# Anatomy of a Helical Minibinder on a MarR Family Regulator

The target is a MarR family transcriptional regulator from Pseudomonadota; the sequence shown may be one domain of it.

Target sequence: MARSPTSKTAQPTSARTSAPAGVSLSAAEAQVESLLRNFRLEEVPSHLLRRAHFKAEEIFAATFAGEGVTPRQKAALVLLYQEPGLSQNSLAERLAMDRNTVAEMVRRMHGGGLIERRPSPTDARAYQLYVAPAGLELLCRVMPRDVVVEDQLLARLPEEYRGLFVKCLRMIAESGNETEASKPD

Starting binder, 71 residues: MAELTPEERAKRRRQLAVAFRSQRIVIRLAYDIDLSPEETEALKQELEDLAKANPDEPLFRRRYERLIRRS

Computed backbone of the complex, before any changes:
């Protein structure tokens, strides 16, 4: 009794052909496998942006080793220095961060003495956020060296690409924002 | 707990204002390919004026000297 192809594969037609091993997959399964073999995550632009972001965080951590500040905490301190009294929700919006994530970060920064909270005079359920003396001192140590992170990140590029890369990043980051958040003249 | 005196706080705020302003100028001079020659010269002059007005600021040491003197 001749053995038919595997019970789940293409019908007897595979028994009439001298097909190589692996031809027994259904047409749909073969198409999916082909598409997946040609897909390379490392070539996807949005994944490359994510990898580049992690590289920037790695450089930041090396540059400011011993300061115990993250890029997000530094950004929060910068915003609160420029706009004292921002609410926690306003801070989350400005940082493009999830509100729960910002709430945890604010709690840690307050517990670490980097920021102060004061009750809002117009909303008893809210706090206004301020840079504390230790946060001010940290900014004074970090901000003069902050450009080192950007220079080290971009030094990975040929010099002629660096300005174009920054321009492209700005165009991507700002597209659509002007239609939603732009102010009329 | 050690608190900053009003004078110490004012000094820190001046240091930060200088740092923020100089960082913006340095980043633009280094990476903004859309600057006109006029904008470039204005930014260089602004950075030079800022350095002259703040001679004791550490951030104007060697790391920024090329942008101040040249570009």
């Amino acid at each position: 009794m001749a053995r038919s192809p595997t019970s789940k594969t293409a019908q007897p037609t595979s028994a009439r052909t001298s097909a190589p091993a692996g031809v027994s997959l259904s047409a749909a399964e073969a198409q999916v496998e082909s598409l997946l073999r040609n897909f390379r995550l490392e070539e996807v632009p949005s994944h490359l942006l994510r990898r580049a972001h992690f590289k920037a965080e790695e450089i930041f951590a090396a540059t400011f080793a011993g300061e115990g500040v993250t890029p997000r905490q530094k950004a929060a301190l910068v915003l609160l220095y420029q706009e004292p009294g921002l609410s926690q929700n306003s801070l989350a919006e400005r940082l493009a961060m999830d509100r729960n994530t910002v709430a945890e970060m604010v709690r840690r920064m307050h517990g670490g003495g980097l920021i102060e909270r004061r009750p809002s005079p117009t909303d008893a359920r809210a706090y206004q956020l301020y840079v504390a003396p230790a946060g001010l001192e940290l900014l004074c140590r970090v901000m003069p060296r902050d450009v080192v992170v950007e220079d080290q990140l971009l030094a990975r590029l040929p010099e002629e690409y660096r300005g174009l890369f920054v321009k492209c990043l700005r165009m991507i980051a700002e597209s659509g924002n002007e239609t939603e958040a732009s102010k009329p003249d | 707990m050690a608190e900053l005196t009003p004078e110490e706080r004012a000094k820190r705020r001046r240091q930060l204002a200088v740092a923020f302003r100089s960082q913006r100028i340095v980043i633009r001079l280094a990476y903004d390919i859309d600057l006109s020659p006029e904008e470039t010269e204005a930014l260089k002059q602004e950075l030079e004026d800022l350095a002259k007005a703040n001679p004791d600021e550490p951030l104007f040491r060697r790391r920024y000297e090329r942008l101040i003197r040249r570009s």

Every structure and every outcome described here is computed rather than measured, and no experiment has shown whether any of these designs binds.

## The middle of helix 1

Step 1 makes the edit Q23H on the starting binder, which serves as the first template, the best design so far. It is Q23H whose consequences for binding are examined first: predicted binding improves, and the edit is carried forward. Position 23 lies on the binder's helix 1, where Q23 hydrogen-bonds to the target's D146 and packs against it. H23 keeps both contacts and adds packing on the target's V147. Nearby, the binder's R13 gains a side-chain hydrogen bond to the target's Y81, while F20 moves its packing from Y81 to Q82. A likely reason for the gain is that histidine joins a polar group, suited to an acidic partner, with a flat ring that can also cover a greasy neighbor.

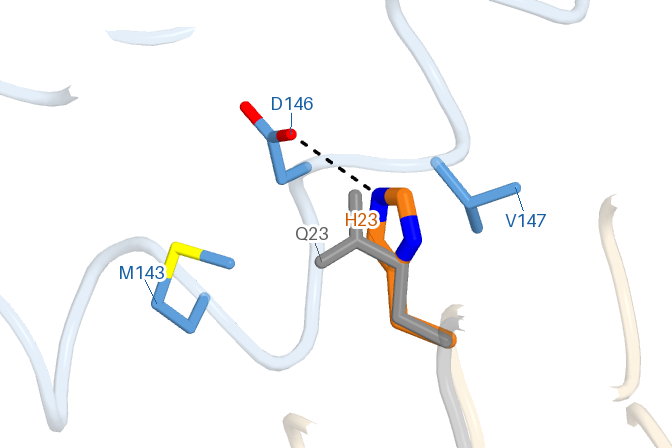
Q23H beside the target's M143, D146 and V147, with the old side chain in gray, the new one in orange and the target's residues in blue. Dashes in these pictures mark polar contacts in a single prediction; the text follows the consensus of the predictions, so the two can differ.

Step 2 tests F20Y, also on helix 1. The edit seems to hurt binding badly in the prediction, so the template keeps F20. In the template, F20 packs on the target's V78, Q82 and M143. Y20 touches only Q82 and M143, and lightly, while V78 is left without its partner. The disturbance spreads: the binder's H23 loses its hydrogen bond to D146, and R13 now reaches Y81 through its backbone instead of its side chain. Tyrosine is phenylalanine plus a hydroxyl, so the probable problem is a polar group placed against a largely greasy surface.

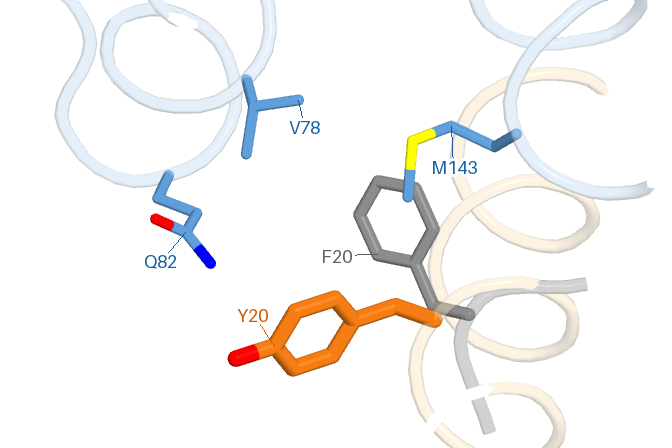
F20Y beside the target's V78, Q82 and M143.

Step 3 tries A19F, one position earlier on the same helix. Following A19F, predicted binding to the target is reduced, and the template stays as it was. The small A19 packs on the target's M143 and P144; the much larger F19 keeps P144 but loses M143. Around it, the binder's L16 picks up L136 and F20 exchanges Q82 for Y81, yet these new contacts do not rescue the design. The simplest inference is one of size: a bulky ring may not fit where the helix runs close to the target.

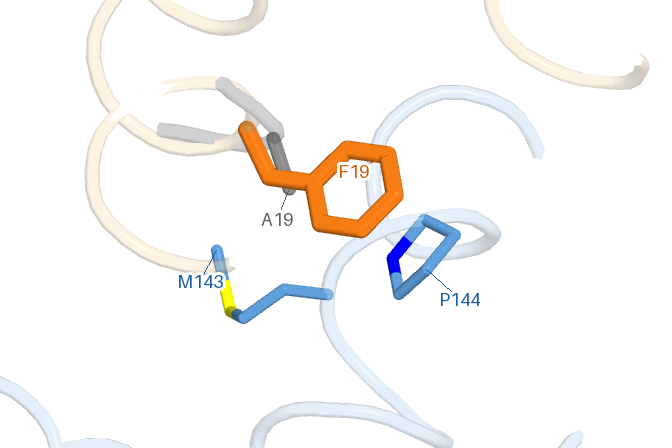
A19F beside the target's M143 and P144.

## Helix 1 and the loop that follows it

Step 4 joins two edits, A19L/D34Y, the second in the loop after helix 1. The predicted affinity for A19L/D34Y is severely compromised, and neither edit is kept. L19 still packs on the target's M143 and P144, as alanine did. At position 34, the template's aspartate forms a salt bridge with the target's K167; Y34 replaces it with a hydrogen bond while still packing there. The binder's I27 also lets go of V147. Losing a negative charge opposite a lysine is a plausible part of the cost, but the two edits came together and their shares cannot be separated.

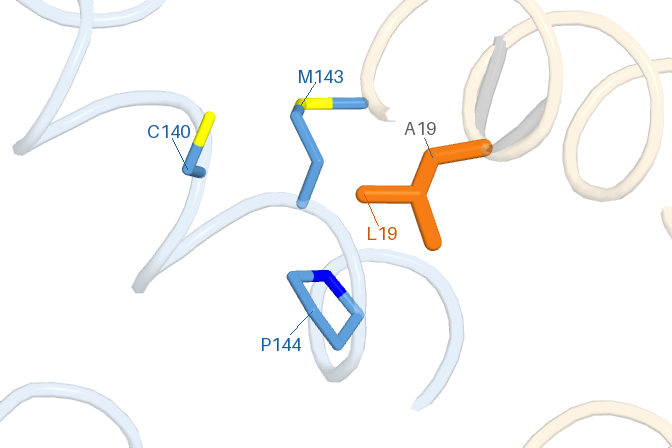
A19L, one of the paired edits, beside the target's C140, M143 and P144.

Step 5 places tyrosine at another helix 1 position with L16Y. In silico, L16Y should lower affinity for the target by a wide margin, and L16 remains. In the template, this leucine packs on the target's Y81, L139 and M143. With Y16, the model no longer settles on a reliable placement for the binder, so there are no new contacts to compare. Tyrosine is both larger and more polar than leucine, and either property could be at odds with this greasy patch.

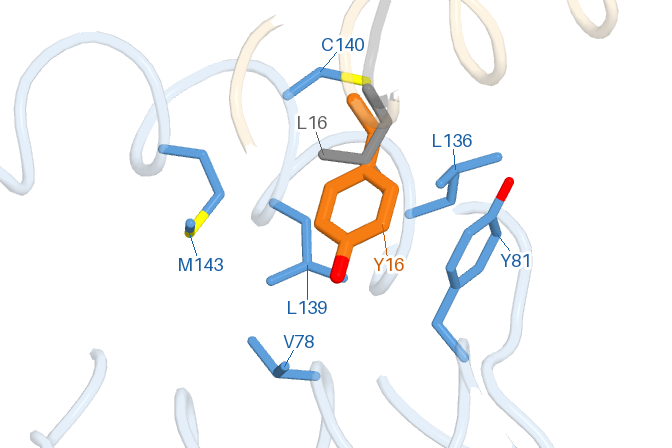
L16Y beside the target's V78, Y81, L136, L139, C140 and M143.

Step 6 pairs R9Q, near the start of helix 1, with D34A in the loop. With the template as the baseline, R9Q/D34A lowers the predicted affinity for the target, and both edits are dropped. R9 only grazes the target's L136, and Q9 does much the same. The clearer change is at position 34, where alanine has no steady contact and the salt bridge with the target's K167 disappears. The binder's R13 also gives up its hydrogen bond to Y81. The missing charge pair is the likelier cause, although the pairing of edits leaves this unproven.

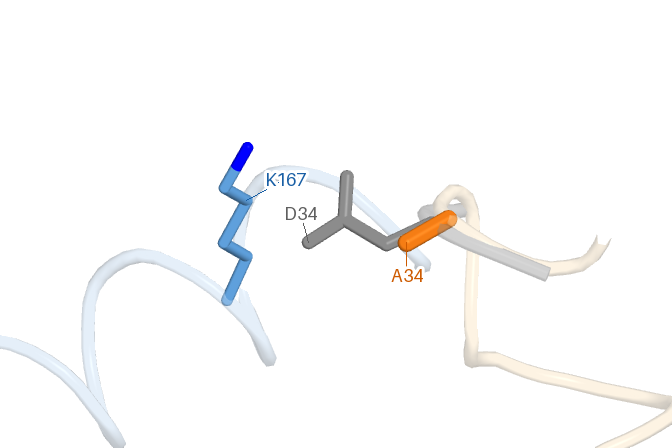
D34A, one of the paired edits, beside the target's K167.

## Helix 3, helix 2 and the loop between them

Step 7 turns to helix 3 with R66I. It is an edit whose predicted consequences are small: binding holds about level, and the template is unchanged. R66 lies only loosely against the target's D151, whereas I66 packs on it. Meanwhile the binder's Y31, on helix 1, loses its hydrogen bond to that same aspartate. A modest gain in packing and the loss of a polar contact may roughly cancel.

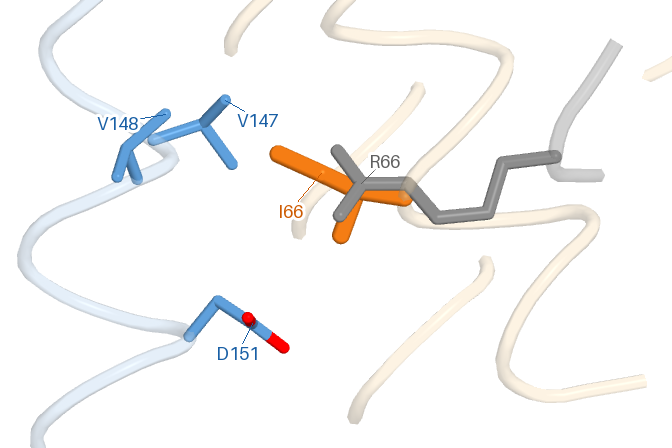
R66I beside the target's V147, V148 and D151, with the old binder laid onto the new pose.

Step 8 makes the edit Q45R on helix 2. In the prediction it seems not to matter for binding, and Q45 stays. Neither the glutamine nor the arginine has a steady contact with the target. With nothing opposite it, the added positive charge probably has little to act on.

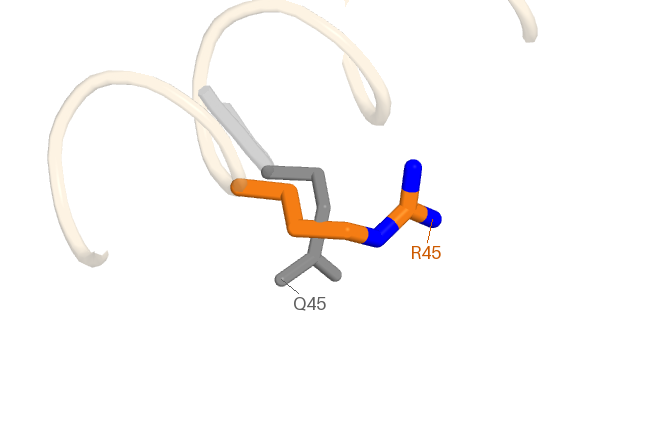
Q45R on the binder's helix 2, where no target residue is close enough to be drawn.

Step 9 tests L59P in the loop leading to helix 3. Following L59P, predicted binding is essentially unaltered, and the template keeps its leucine. L59 packs on the target's P144 and R145, while P59 only brushes P144. The binder's R63 also loses the hydrogen bond from its side chain to the backbone of P144. Since these losses barely register in the outcome, the contacts at this spot probably carry little weight.

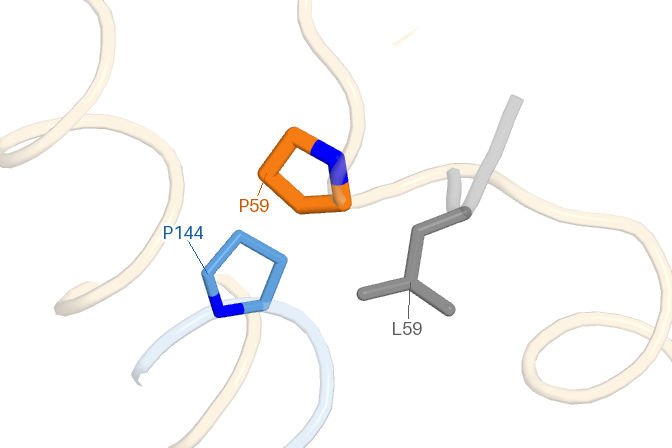
L59P beside the target's P144, with the old binder laid onto the new pose.

## The far end of helix 1

Step 10 makes the edit Y31R. Its predicted affinity is severely compromised, and Y31 is retained. In the template, this tyrosine hydrogen-bonds to the target's D151 and packs on L154, R162 and V166. With R31, the model finds no dependable placement, so its contacts cannot be read. Arginine has no aromatic ring to cover L154 and V166, and it brings a positive charge close to the target's own R162; both probably count against it.

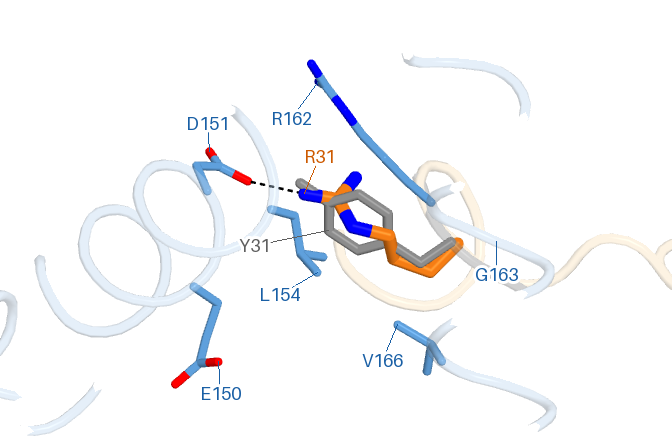
Y31R beside the target's E150, D151, L154, R162, G163 and V166.

## Helix 3 and the facing side of helix 1

Step 11 tests R63F on helix 3. In silico, R63F should raise affinity for the target, and F63 joins H23 in the template. The arginine's side chain had hydrogen-bonded to the backbone of the target's P144. Phenylalanine gives that up and packs on V147 instead. The gain comes even though the binder's Y31 loses its hydrogen bond to D151. A greasy aromatic side chain beside a valine is a natural match, and that is the likeliest reason.

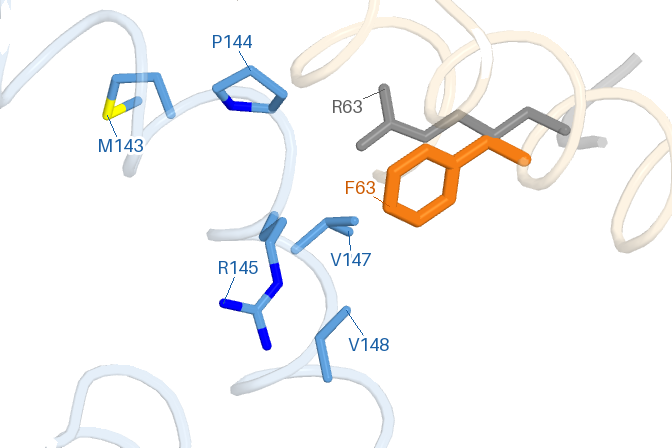
R63F beside the target's M143, P144, R145, V147 and V148.

Step 12 combines V26A on helix 1 with E57Q in the loop before helix 3. With the template as the baseline, V26A/E57Q raises the predicted affinity for the target, and both edits are carried forward. V26 packs on the target's V147, and A26 merely skims it; position 57 has no steady contact before or after. The visible gains are in the neighboring loop, where the binder's P58 now packs on P144 and F60 on V148, while L59 releases P144. The smaller alanine may give this region room to settle, but the pair does not show which edit matters.

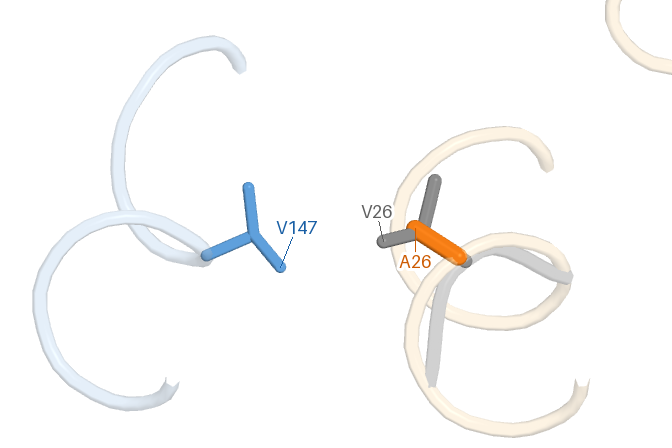
V26A, one of the paired edits, beside the target's V147.

## The chain ends and helix 2

Step 13 pairs A2I, near the binder's start, with K44L on helix 2. These are edits whose predicted consequences are unfavorable: binding worsens, and neither is kept. I2 gains packing on the target's A134, where A2 had no steady contact, and position 44 has none in either form. Elsewhere, P58 loses P144 and F60 loses V148, the two loop contacts that appeared in the previous step. Their loss may outweigh the new contact at A134, though the effects of the two edits cannot be told apart.

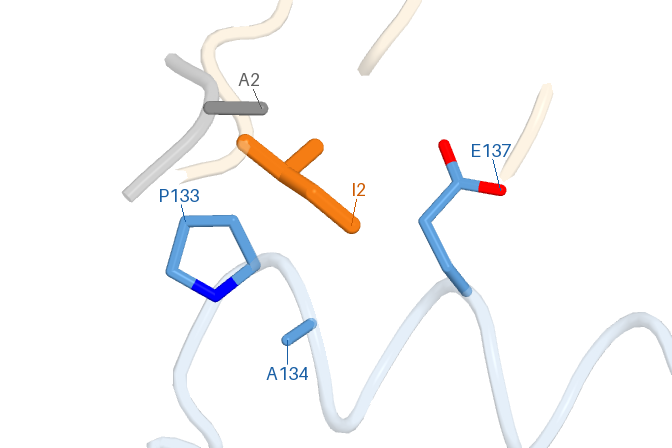
A2I, one of the paired edits, beside the target's P133, A134 and E137.

Step 14 makes the edit R70K near the other end of the chain. It seems not to matter for predicted binding, and R70 stays. The arginine forms a salt bridge with the target's E159, while K70 makes no steady contact despite carrying the same charge. This salt bridge probably adds little, as is common for charge pairs exposed to water.

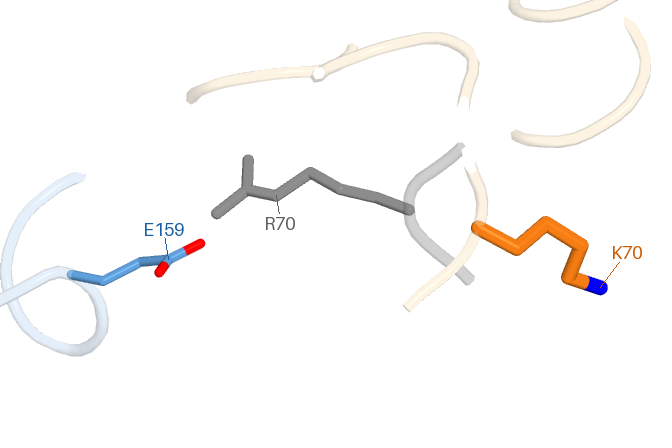
R70K beside the target's E159.

## Helix 1 revisited

Step 15 returns to position 20 with F20L. Following F20L, predicted binding is reduced, and the phenylalanine remains. L20 still packs on the target's V78 and M143 but loses Q82, and the binder's L16 gains L136. Leucine is greasy enough for the site, so the shortfall probably reflects its smaller size and missing ring.

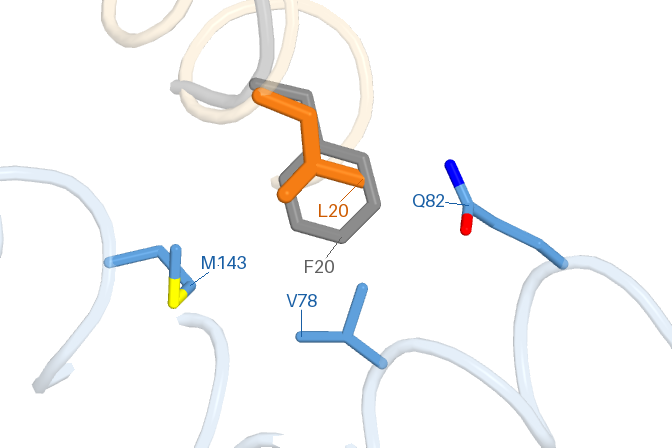
F20L beside the target's V78, Q82 and M143.

Step 16 returns to position 16 with L16E. Its predicted affinity is severely compromised, and the leucine stays. L16 packs on the target's Y81, L139 and M143; with E16, the model again cannot place the binder reliably. A negative charge set against this greasy patch is the probable fault.

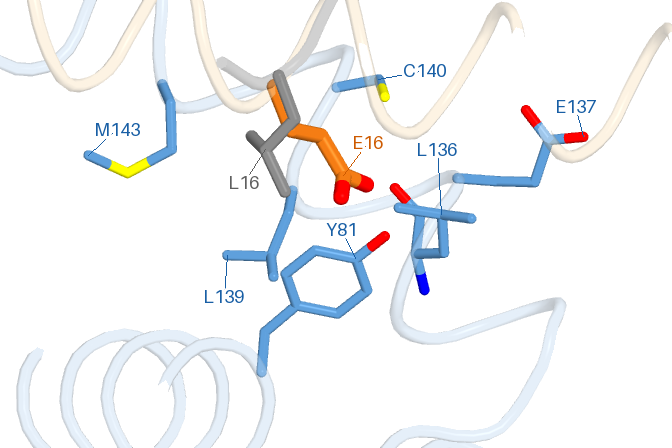
L16E beside the target's Y81, L136, E137, L139, C140 and M143, with the variant laid onto the earlier design's pose.

## The assembled interface

The overall best design is the template left by step 12. It carries Q23H, V26A, E57Q and R63F, and is predicted to bind far better than the starting binder.

Final binder: MAELTPEERAKRRRQLAVAFRSHRIAIRLAYDIDLSPEETEALKQELEDLAKANPDQPLFRRFYERLIRRS

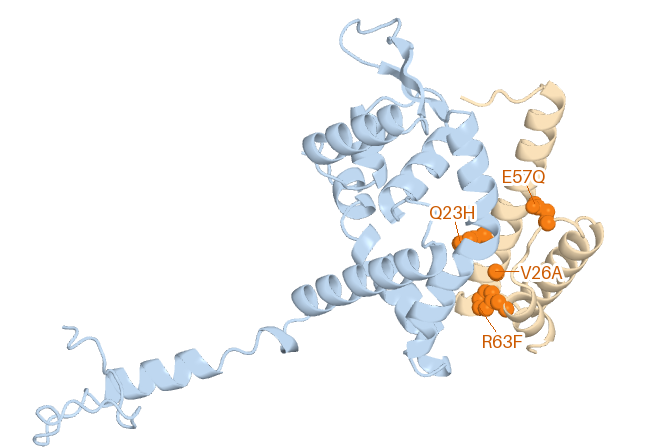
The whole final complex, with the target in pale blue, the binder in pale orange and the side chains that differ from the start as orange spheres.

## What this target wants from a binder

The predictions favor a helix that lays a greasy face on the target's V78, Y81, L139 and M143. Position 16 calls for leucine: tyrosine and glutamate both fail there by a wide margin. Position 20 calls for phenylalanine, since leucine loses ground and tyrosine loses far more; the site appears to reward a full ring without a hydroxyl. Position 19 seems best left small. Phenylalanine costs affinity there, and leucine did poorly too, though only alongside D34Y.

Polar groups belong where the target offers a partner. Histidine at position 23 suits D146 and also reaches V147. Tyrosine at position 31 combines a ring with a hydrogen-bonding group, and arginine is a poor substitute. Aspartate at position 34 pairs with K167, and both designs without it are predicted to be weaker, though each carried a second edit.

On helix 3, an aromatic residue at position 63 facing V147 is favored over arginine. Alanine at 26 with glutamine at 57 also helps, as a pair whose shares remain unknown. Positions 45, 59, 66 and 70 tolerated the single edits tried, so they look like poor places to seek large gains. Above all, the predictions advise against putting charge or extra polarity into the greasy center of helix 1, and against judging an edit by its number of contacts alone.